User: The target is an aminoglycoside phosphotransferase domain-containing protein from Penicillium.

Target sequence: MTKFSSIAENLPDESVREMNFLDSSFFKEPSKSLPTPAQVRALSTDIHANPQPQPVVFEECEVFVKFGPYVTVAEAQCLWMIKRTFGNEIPVPEIFGWRVDEENYVFLYMELIQGQTLQDGWNELDS

Starting nanobody, numbered sequentially: QVQLVESGGGLVQAGGSLRLSCAVSGRISDNYLVGWFRQAPGKEREFVATILLSNGNTLYADSVKGRFTISRDTAKNMVFLQMNSLKIEDTALYYCAVGELRGSPKYRLPSYYDYWGQGTQVTVSS

Folding the sequences together gives this model.
């Protein structure tokens, strides 16, 4: 069994609507909660008018949120697998969790990375 | 090396509330997750909620989010499940369980938890 195959067997069910990675750097700190989908949407344009909204940054808690009708839980699972398999060999952000709201839009919560190089890496993985 | 004793179960009308308690004794680890699971007759054991003892961060099943609250009292090594707006579907034997937080994120699986209590019955009537 390959390393990828063994790690894949440990992935959370993609049907789970709320995920917190409790061993992530975010959730190892006390008194931590992720911004809600409602808080994220309040800082962005209406998702129905713009189906590819820009990510929202919460600088105080250092969280980057990617969301929208084309965002999937599988993307979070992919980031989790890459980080677990390759560690720091591939510069991907650490995933903290996800939410699926009442309209079935997906919100991915991840490490805020300073600079544009890691954003370019995320775009390549999304493809 | 860990012992768990649940209490607080009982009979309650739909829309009512109960508070379950779990006394954790034995060797306490900073990395312990204390979870609540439930099992209705003829069904498999179902995840309800879990809390990390060291920092109080939590995870809930979708079916109970907003109605149930898991909390801890670190001084007494107690974990609580406050159950509000109870439904007939919440009727089950409720188990407290302890597992050690590790690299796998499968906190919802019973196999993640190594120590279990005997359970306390919650029955919700119409």
């Amino acid at each position: 069994m390959t390393k990828f195959s063994s790690i894949a067997e440990n992935l959370p069910d993609e049907s789970v609507r709320e995920m917190n990675f409790l061993d992530s750097s975010f959730f190892k700190e006390p008194s931590k909660s992720l911004p809600t989908p409602a808080q994220v949407r309040a800082l962005s344009t209406d998702i129905h008018a713009n189906p590819q909204p820009q990510p929202v940054v919460f600088e105080e808690c250092e969280v980057f949120v990617k969301f929208g009708p084309y965002v999937t839980v599988a993307e979070a699972q992919c980031l989790w697998m890459i980080k677990r398999t390759f560690g720091n060999e591939i510069p991907v952000p650490e995933i903290f969790g996800w939410r699926v709201d009442e309209e079935n839009y997906v919100f991915l919560y991840m490490e805020l990375i300073q600079g544009q190089t890691l954003q370019d890496g995320w775009n390549e993985l999304d493809s | 090396q860990v012992q768990l004793v649940e209490s607080g179960g009982g009979l309650v009308q739909a829309g009512g509330s109960l508070r379950l308690s779990c006394a954790v004794s034995g060797r306490i680890s900073d990395n312990y997750l204390v979870g609540w699971f439930r099992q209705a007759p003829g069904k498999e054991r179902e995840f309800v909620a879990t809390i990390l003892l060291s920092n109080g961060n939590t995870l809930y099943a979708d079916s109970v989010k907003g109605r149930f609250t898991i909390s801890r009292d670190t001084a007494k090594n107690m974990v609580f499940l406050q159950m509000n707006s109870l439904k007939i579907e919440d009727t089950a034997l409720y188990y407290c369980a302890v597992g050690e937080l590790r690299g796998s994120p499968k906190y919802r699986l019973p196999s993640y938890y190594d120590y279990w209590g005997q359970g306390t019955q919650v029955t919700v009537s119409s």

All structures and binding effects here are computed by a model rather than measured. What does L59A/L101N/K106T do to the nanobody in the first trial?

Advisor: Predicted binding is much weaker, and the model finds no reliable pose. In the starting binder, L59 in CDR2 rests against target M19 and N20. In CDR3, L101 lies against target L22 and D23, while K106 hydrogen-bonds to the target backbone at E9 and L11. Shortening these side chains may remove too much contact surface. The starting design remains the baseline.

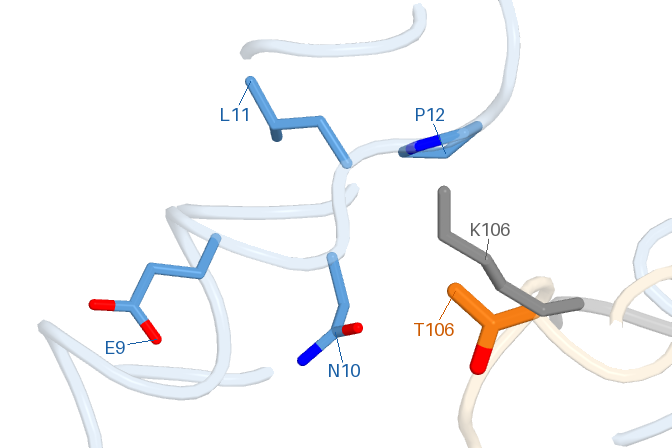
K106T beside target E9, N10, L11 and P12, with the old side chain gray, the new one orange and the target's residues blue. These views use one predicted model apiece and draw its polar contacts as dashes; only those that persist from model to model count as bonds in the text.

User: What about N55V/P105L/Y107M?

Advisor: This set is computed to be strongly unfavorable, again without a trustworthy pose. Binder N55 hydrogen-bonds to the backbone of target F27 and K28, which a valine side chain cannot do. P105 nestles against target P12, F21 and W80, and Y107 covers target M19 and L22. The replacements are hydrophobic too, so ring shape may matter here.

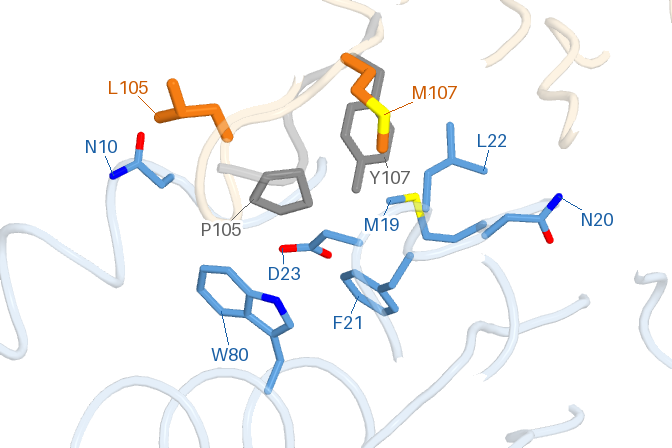
P105L/Y107M overlaid on the baseline pose, near target M19, F21, L22 and W80.

User: How does N57Y/T58F/S104F fare?

Advisor: Predicted binding is far weaker, and no dependable complex emerges. Binder N57 hydrogen-bonds to the target backbone at F27, E29 and K32, a job suited to a compact amide. T58 bonds through its own backbone to target N20, and S104 only grazes target N10 and R84. Aromatic rings may crowd these sites.

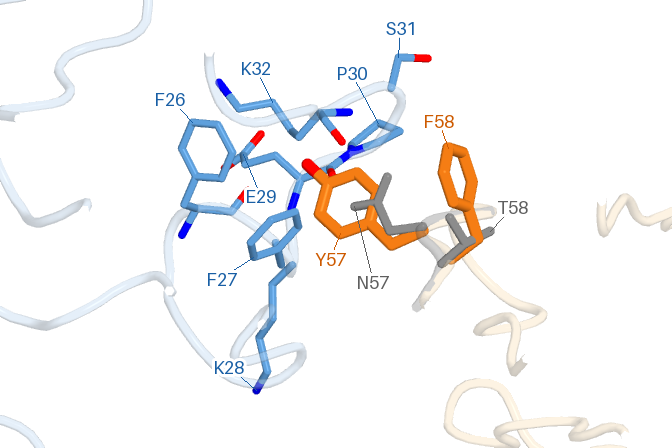
N57Y/T58F overlaid on the baseline pose, near target F27, E29 and K32.

User: And N57F/L59M/S104R?

Advisor: It is computed to be highly unfavorable, with the binder's placement uncertain. Phenylalanine lacks the amide that N57 offers the target backbone, methionine changes the shape resting on target M19, and arginine could bring positive charge near target R84. Any of these could contribute.

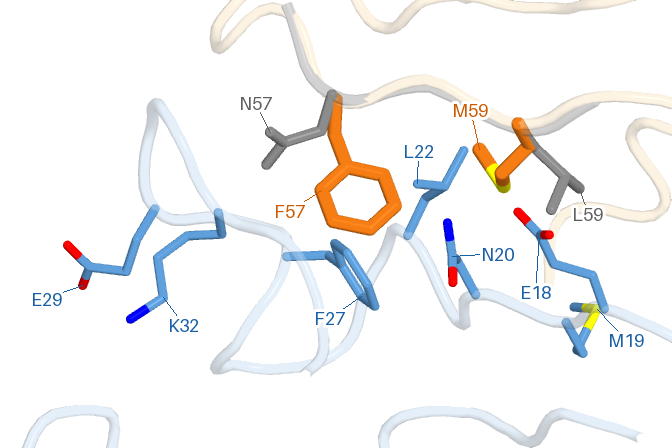
N57F/L59M overlaid on the baseline pose, near target M19, N20, F27 and K32.

User: What happens with L59Q/G103Y/Y107N?

Advisor: Predicted binding is much weaker, and the pose is unresolved. Polar amides replace the binder's L59 and Y107, which probably suits target M19 and L22 poorly. Tyrosine also adds bulk at G103, whose backbone hydrogen-bonds to target R84.

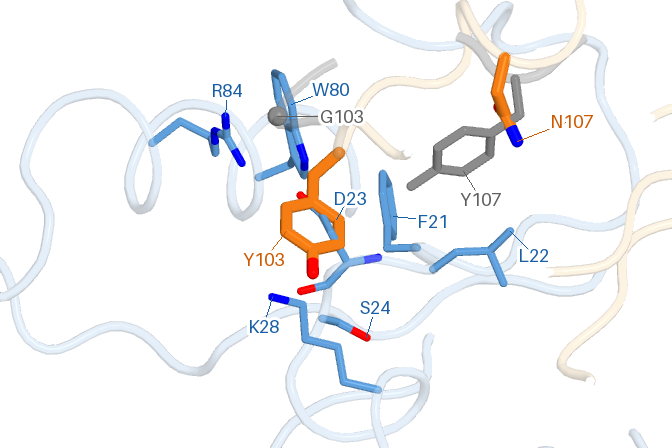
G103Y/Y107N overlaid on the baseline pose, near target L22, D23, W80 and R84.

User: What does N55S/L59V/G103E do?

Advisor: It is computed to be favorable and becomes the baseline. Binder S55 keeps the hydrogen bond to the backbone of target F27, though not K28. V59 touches target N20 and L22 instead of M19 and N20. E103 gives up the backbone bond to target R84 and only brushes D23, W80 and R84.

Elsewhere, binder P105 gains contact with target M19, and Y107 bonds to the backbone of target N20. However, N57 loses its bonds to target E29 and K32, and T58 its bond to N20. Glutamate may complement the charge of R84, but these mixed changes do not clearly explain the gain.

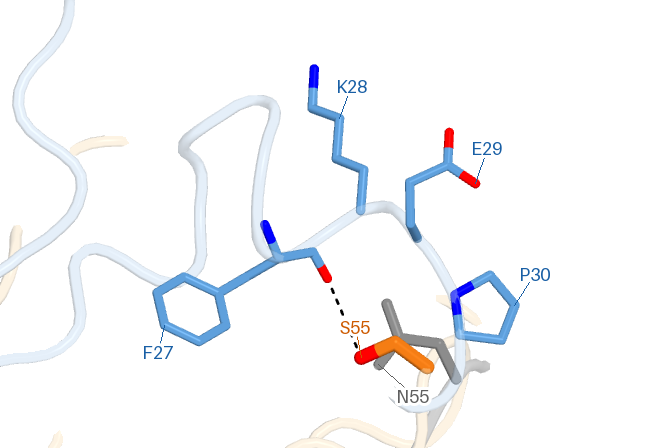
N55S beside target F27, K28, E29 and P30.

User: What is the outcome of L101D/R108I?

Advisor: Predicted binding is far weaker, with no credible pose. Aspartate at binder position 101 would put negative charge beside target D23 and remove a hydrophobic partner for L22. Isoleucine replaces R108 in CDR3, which touches target V16 and bonds to the backbone of E18. Charge repulsion is plausible, though the pair cannot be separated.

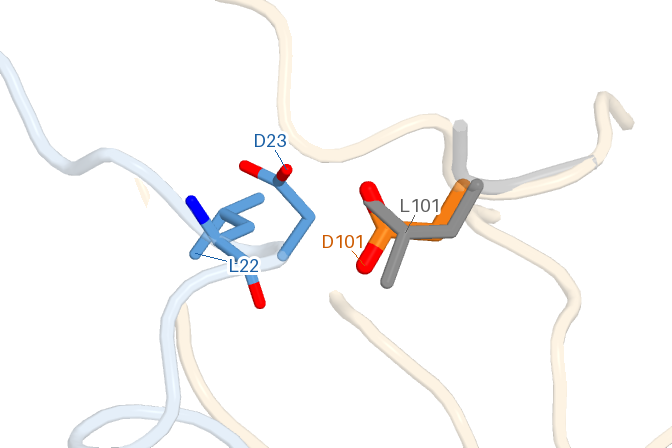
L101D overlaid on the baseline pose, beside target L22 and D23.

User: How about V59L/K106R/R108L?

Advisor: Predicted binding is stronger, and these mutations carry forward. The restored binder L59 again meets target M19 and N20. R106 stays against target N10 but lacks lysine's bond to the L11 backbone. L108 trades arginine's bond to target E18 for nonpolar contact with P12, while still touching V16, a surface that should suit leucine.

Binder N57 also regains its bonds to target E29 and K32, and S55 meets target K28, although L101 leaves target L22 and P105 leaves M19. No single mutation can take the credit.

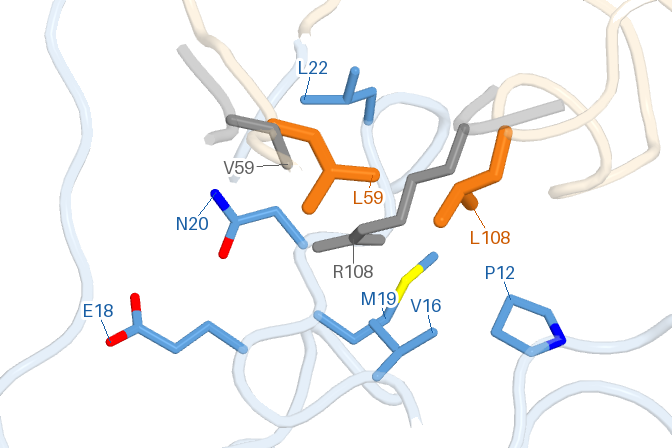
V59L/R108L among target P12, V16, E18, M19, N20 and L22.

User: What comes of E103Y/P105V/R106G?

Advisor: The combination is computed to be strongly unfavorable, and the binder adopts a different pose. Y103 now lies against target P12 and F21 and hydrogen-bonds to D13 and D23. But where P105 fits against target L11, P12, F21 and W80, valine merely skims V16, and G106 loses the contact with target N10. Tyrosine's new contacts apparently cannot replace the original CDR3 fit.

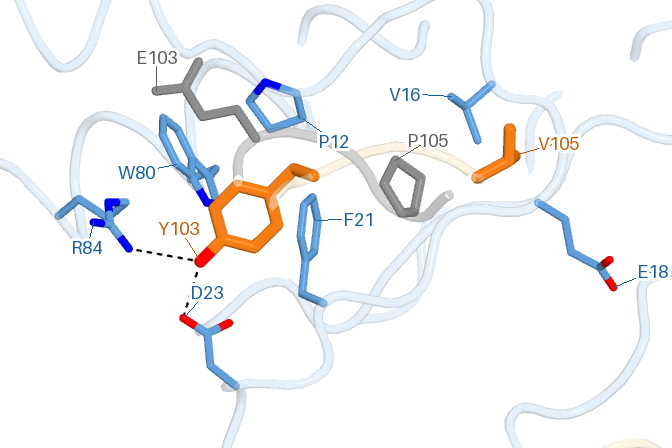
E103Y/P105V with the old binder overlaid on the new pose, near target P12, V16, F21, D23 and W80.

User: And N31D/S104G?

Advisor: This pair is computed to be favorable, giving a new baseline. Binder position 31, in CDR1, has no persistent target contact before or after. S104 only grazes target D23 and W80, whereas G104 forms a backbone hydrogen bond to D23. Binder Y107 also gains contact with D23, and L59 with target L22, while R106 loosens from target N10 and Y107 loses its bond to N20.

Glycine's flexibility may let CDR3 settle closer, although an indirect effect of D31 remains possible.

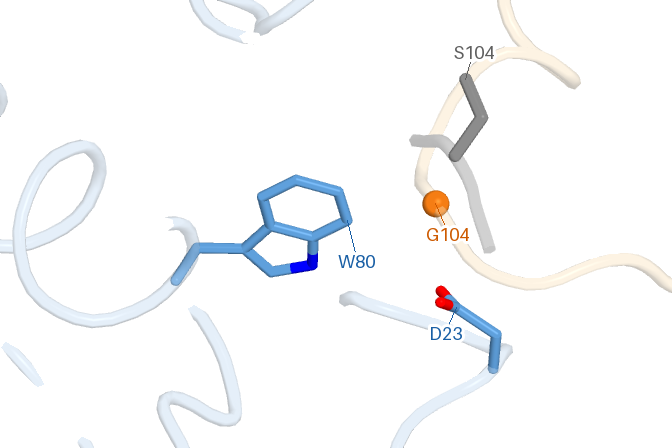
S104G beside target D23 and W80.

User: What does S55D/T58I/R106I do?

Advisor: Predicted binding is much weaker, and the model cannot place the binder reliably. S55 bonds to the backbone of target F27, and aspartate would be a poor partner if that bond needs a donor. T58, again bonded to target N20 in this baseline, uses its backbone, and R106 hardly reaches target N10, so their contacts explain little.

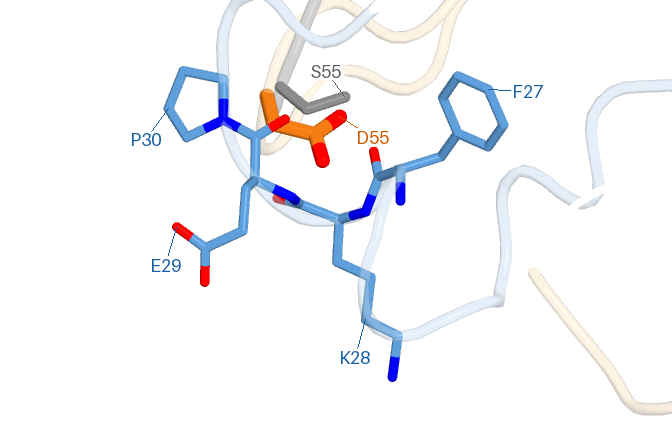
S55D overlaid on the baseline pose, near target F27, K28, E29 and P30.

User: How does L52S/L59T/L108F compare?

Advisor: It is computed to be highly unfavorable. Binder S52 in CDR2 loses leucine's light contact with target L22, F27 and K28. T59 only skims target E18, N20 and L22, where leucine sits firmly against M19, N20 and L22. F108 keeps leucine's contacts with target P12 and M19.

Binder Y107 also loses its hydrogen bonds to target L22 and D23. Binder L33 and L101 gain contact with L22, and N57 bonds to target S31, but this apparently does not compensate.

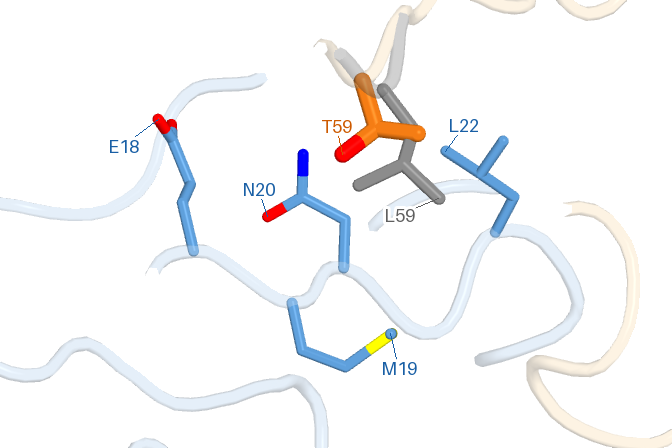
L59T beside target E18, M19, N20 and L22.

User: What about L33I/L59V/Y107K?

Advisor: Predicted binding is far weaker, without a settled pose. Binder Y107 lies across target M19, L22 and D23 and hydrogen-bonds to D23 and the L22 backbone. Lysine could pair with D23 but lacks the broad ring. Since V59 appears in an earlier baseline and L33 in CDR1 only brushes target L22, losing tyrosine is the likeliest cause.

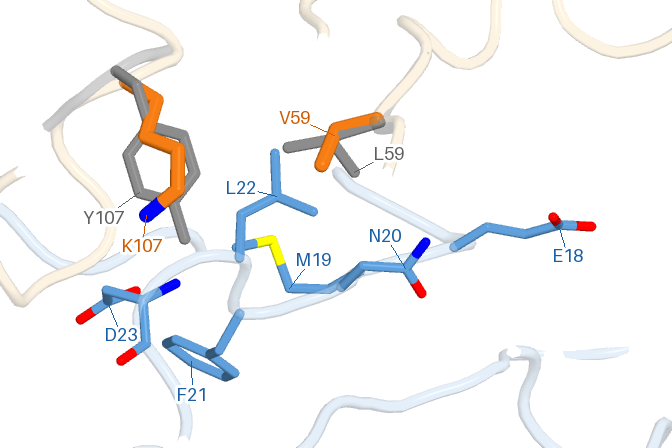
Y107K/L59V overlaid on the baseline pose, near target M19, N20, L22 and D23.

User: What happens with S55D/N57R/G104A?

Advisor: These mutations are computed to be very unfavorable, leaving the pose uncertain. Arginine is probably too long to reproduce binder N57's bonds to the target backbone at F27, E29 and K32. Aspartate again removes the hydroxyl of S55, and alanine may restrict the conformation that lets G104 bond to target D23.

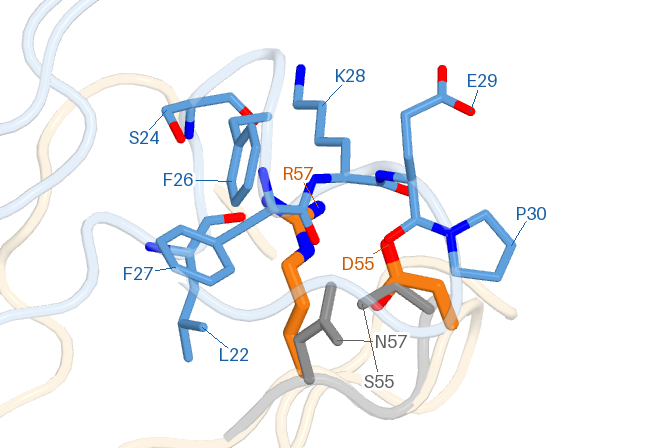
N57R/S55D overlaid on the baseline pose, near target F27, K28, E29 and P30.

User: And R102D/E103Y/P105R?

Advisor: Predicted binding is much weaker. In this baseline, binder E103 forms a salt bridge with target R84, and tyrosine keeps the contact without the charge pairing. R105 lies along target N10 through D13 and bonds to the L11 backbone, but abandons proline's contacts with F21 and W80. Position 102 in CDR3 only grazes target D23 either way.

Binder Y107 also loses close contact with target M19 and D23, and L59 with L22. New contacts from L101 to target L22 and R106 to N10 seem insufficient to offset this.

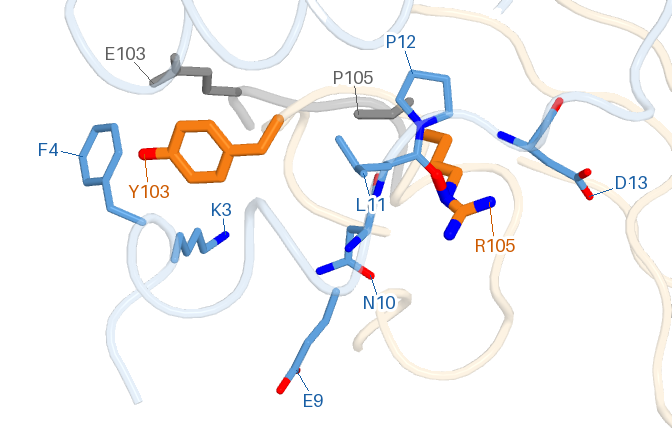
P105R/E103Y near target K3, N10, L11, P12 and D13.

User: How does T58H/E103Y/L108M fare?

Advisor: It is computed to be unfavorable. Binder H58 preserves the backbone bond to target N20. Y103 meets target K3 instead of pairing with R84, and M108 touches target V16 rather than P12 and M19. R106 gains contacts with target E9 through L11, but G104 loses its bond to target D23, framework D62 its bond to R17, and L59 its contact with L22. The missing salt bridge may be part of the cost.

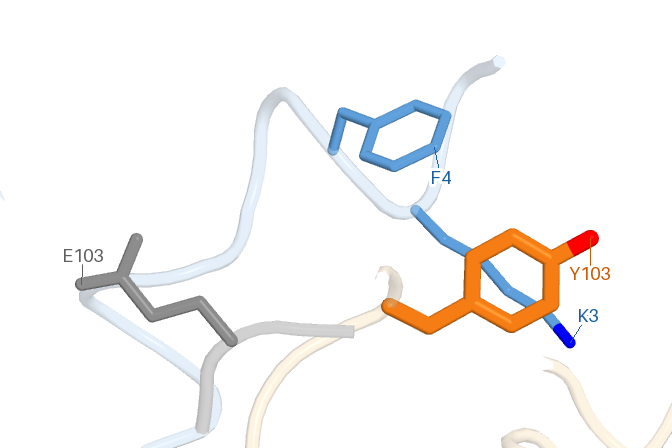
E103Y with the old binder overlaid on the new pose, near target K3 and F4.

User: What does S55G/R102H/R106P do?

Advisor: Predicted binding is far weaker, with no convincing pose. Glycine removes the binder side chain that meets target F27 and K28. R102 and R106 make only glancing contact with target D23 and N10, respectively, but proline could distort CDR3 between P105 and Y107.

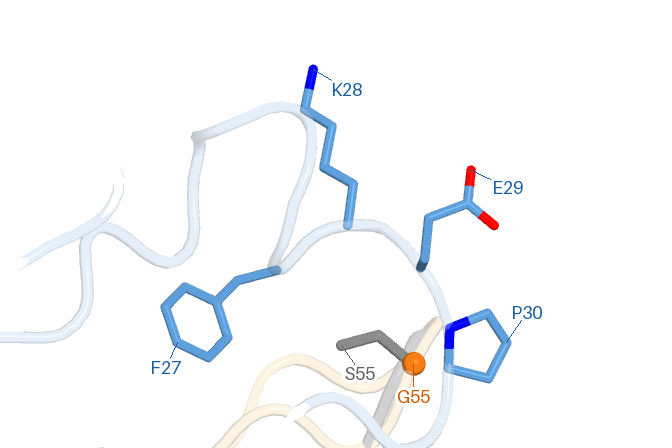
S55G overlaid on the baseline pose, near target F27, K28, E29 and P30.

User: Which design is best overall, and what does this target want from a binder?

Advisor: The best carries N31D/N55S/G103E/S104G/K106R/R108L. Its predicted binding is much stronger than the starting nanobody's, and its interface is modelled with confidence.

Final sequence: QVQLVESGGGLVQAGGSLRLSCAVSGRISDDYLVGWFRQAPGKEREFVATILLSSGNTLYADSVKGRFTISRDTAKNMVFLQMNSLKIEDTALYYCAVGELREGPRYLLPSYYDYWGQGTQVTVSS

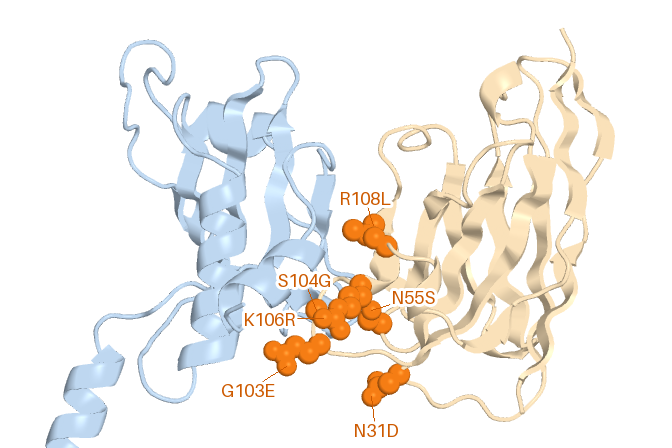
The final complex, with the target pale blue, the binder pale orange and side chains that differ from the start as orange spheres.

In CDR2, the predictions favor small polar side chains, S55 and N57, that can bond to the target backbone around F27 to K32. Binder T58 adds a backbone bond to target N20, and L59 covers M19, N20 and L22, with valine workable in one setting. Framework D62 bonds to target R17, and framework K65 forms a salt bridge with E18, though neither is varied.

In CDR3, they favor acidic E103 opposite target R84, flexible G104 and hydrophobic L101 beside D23, and the P105 ring against L11, P12, F21 and W80. Aromatic Y107 spans target M19, L22 and D23, and L108 gives nonpolar contact with P12 and M19.

The predictions argue against replacing binder N57, P105 or Y107, and against aspartate at 55, polar residues at 59 or 101, tyrosine at 103 and bulk at 104. Because every trial combines mutations, these preferences are inferred from groups of changes.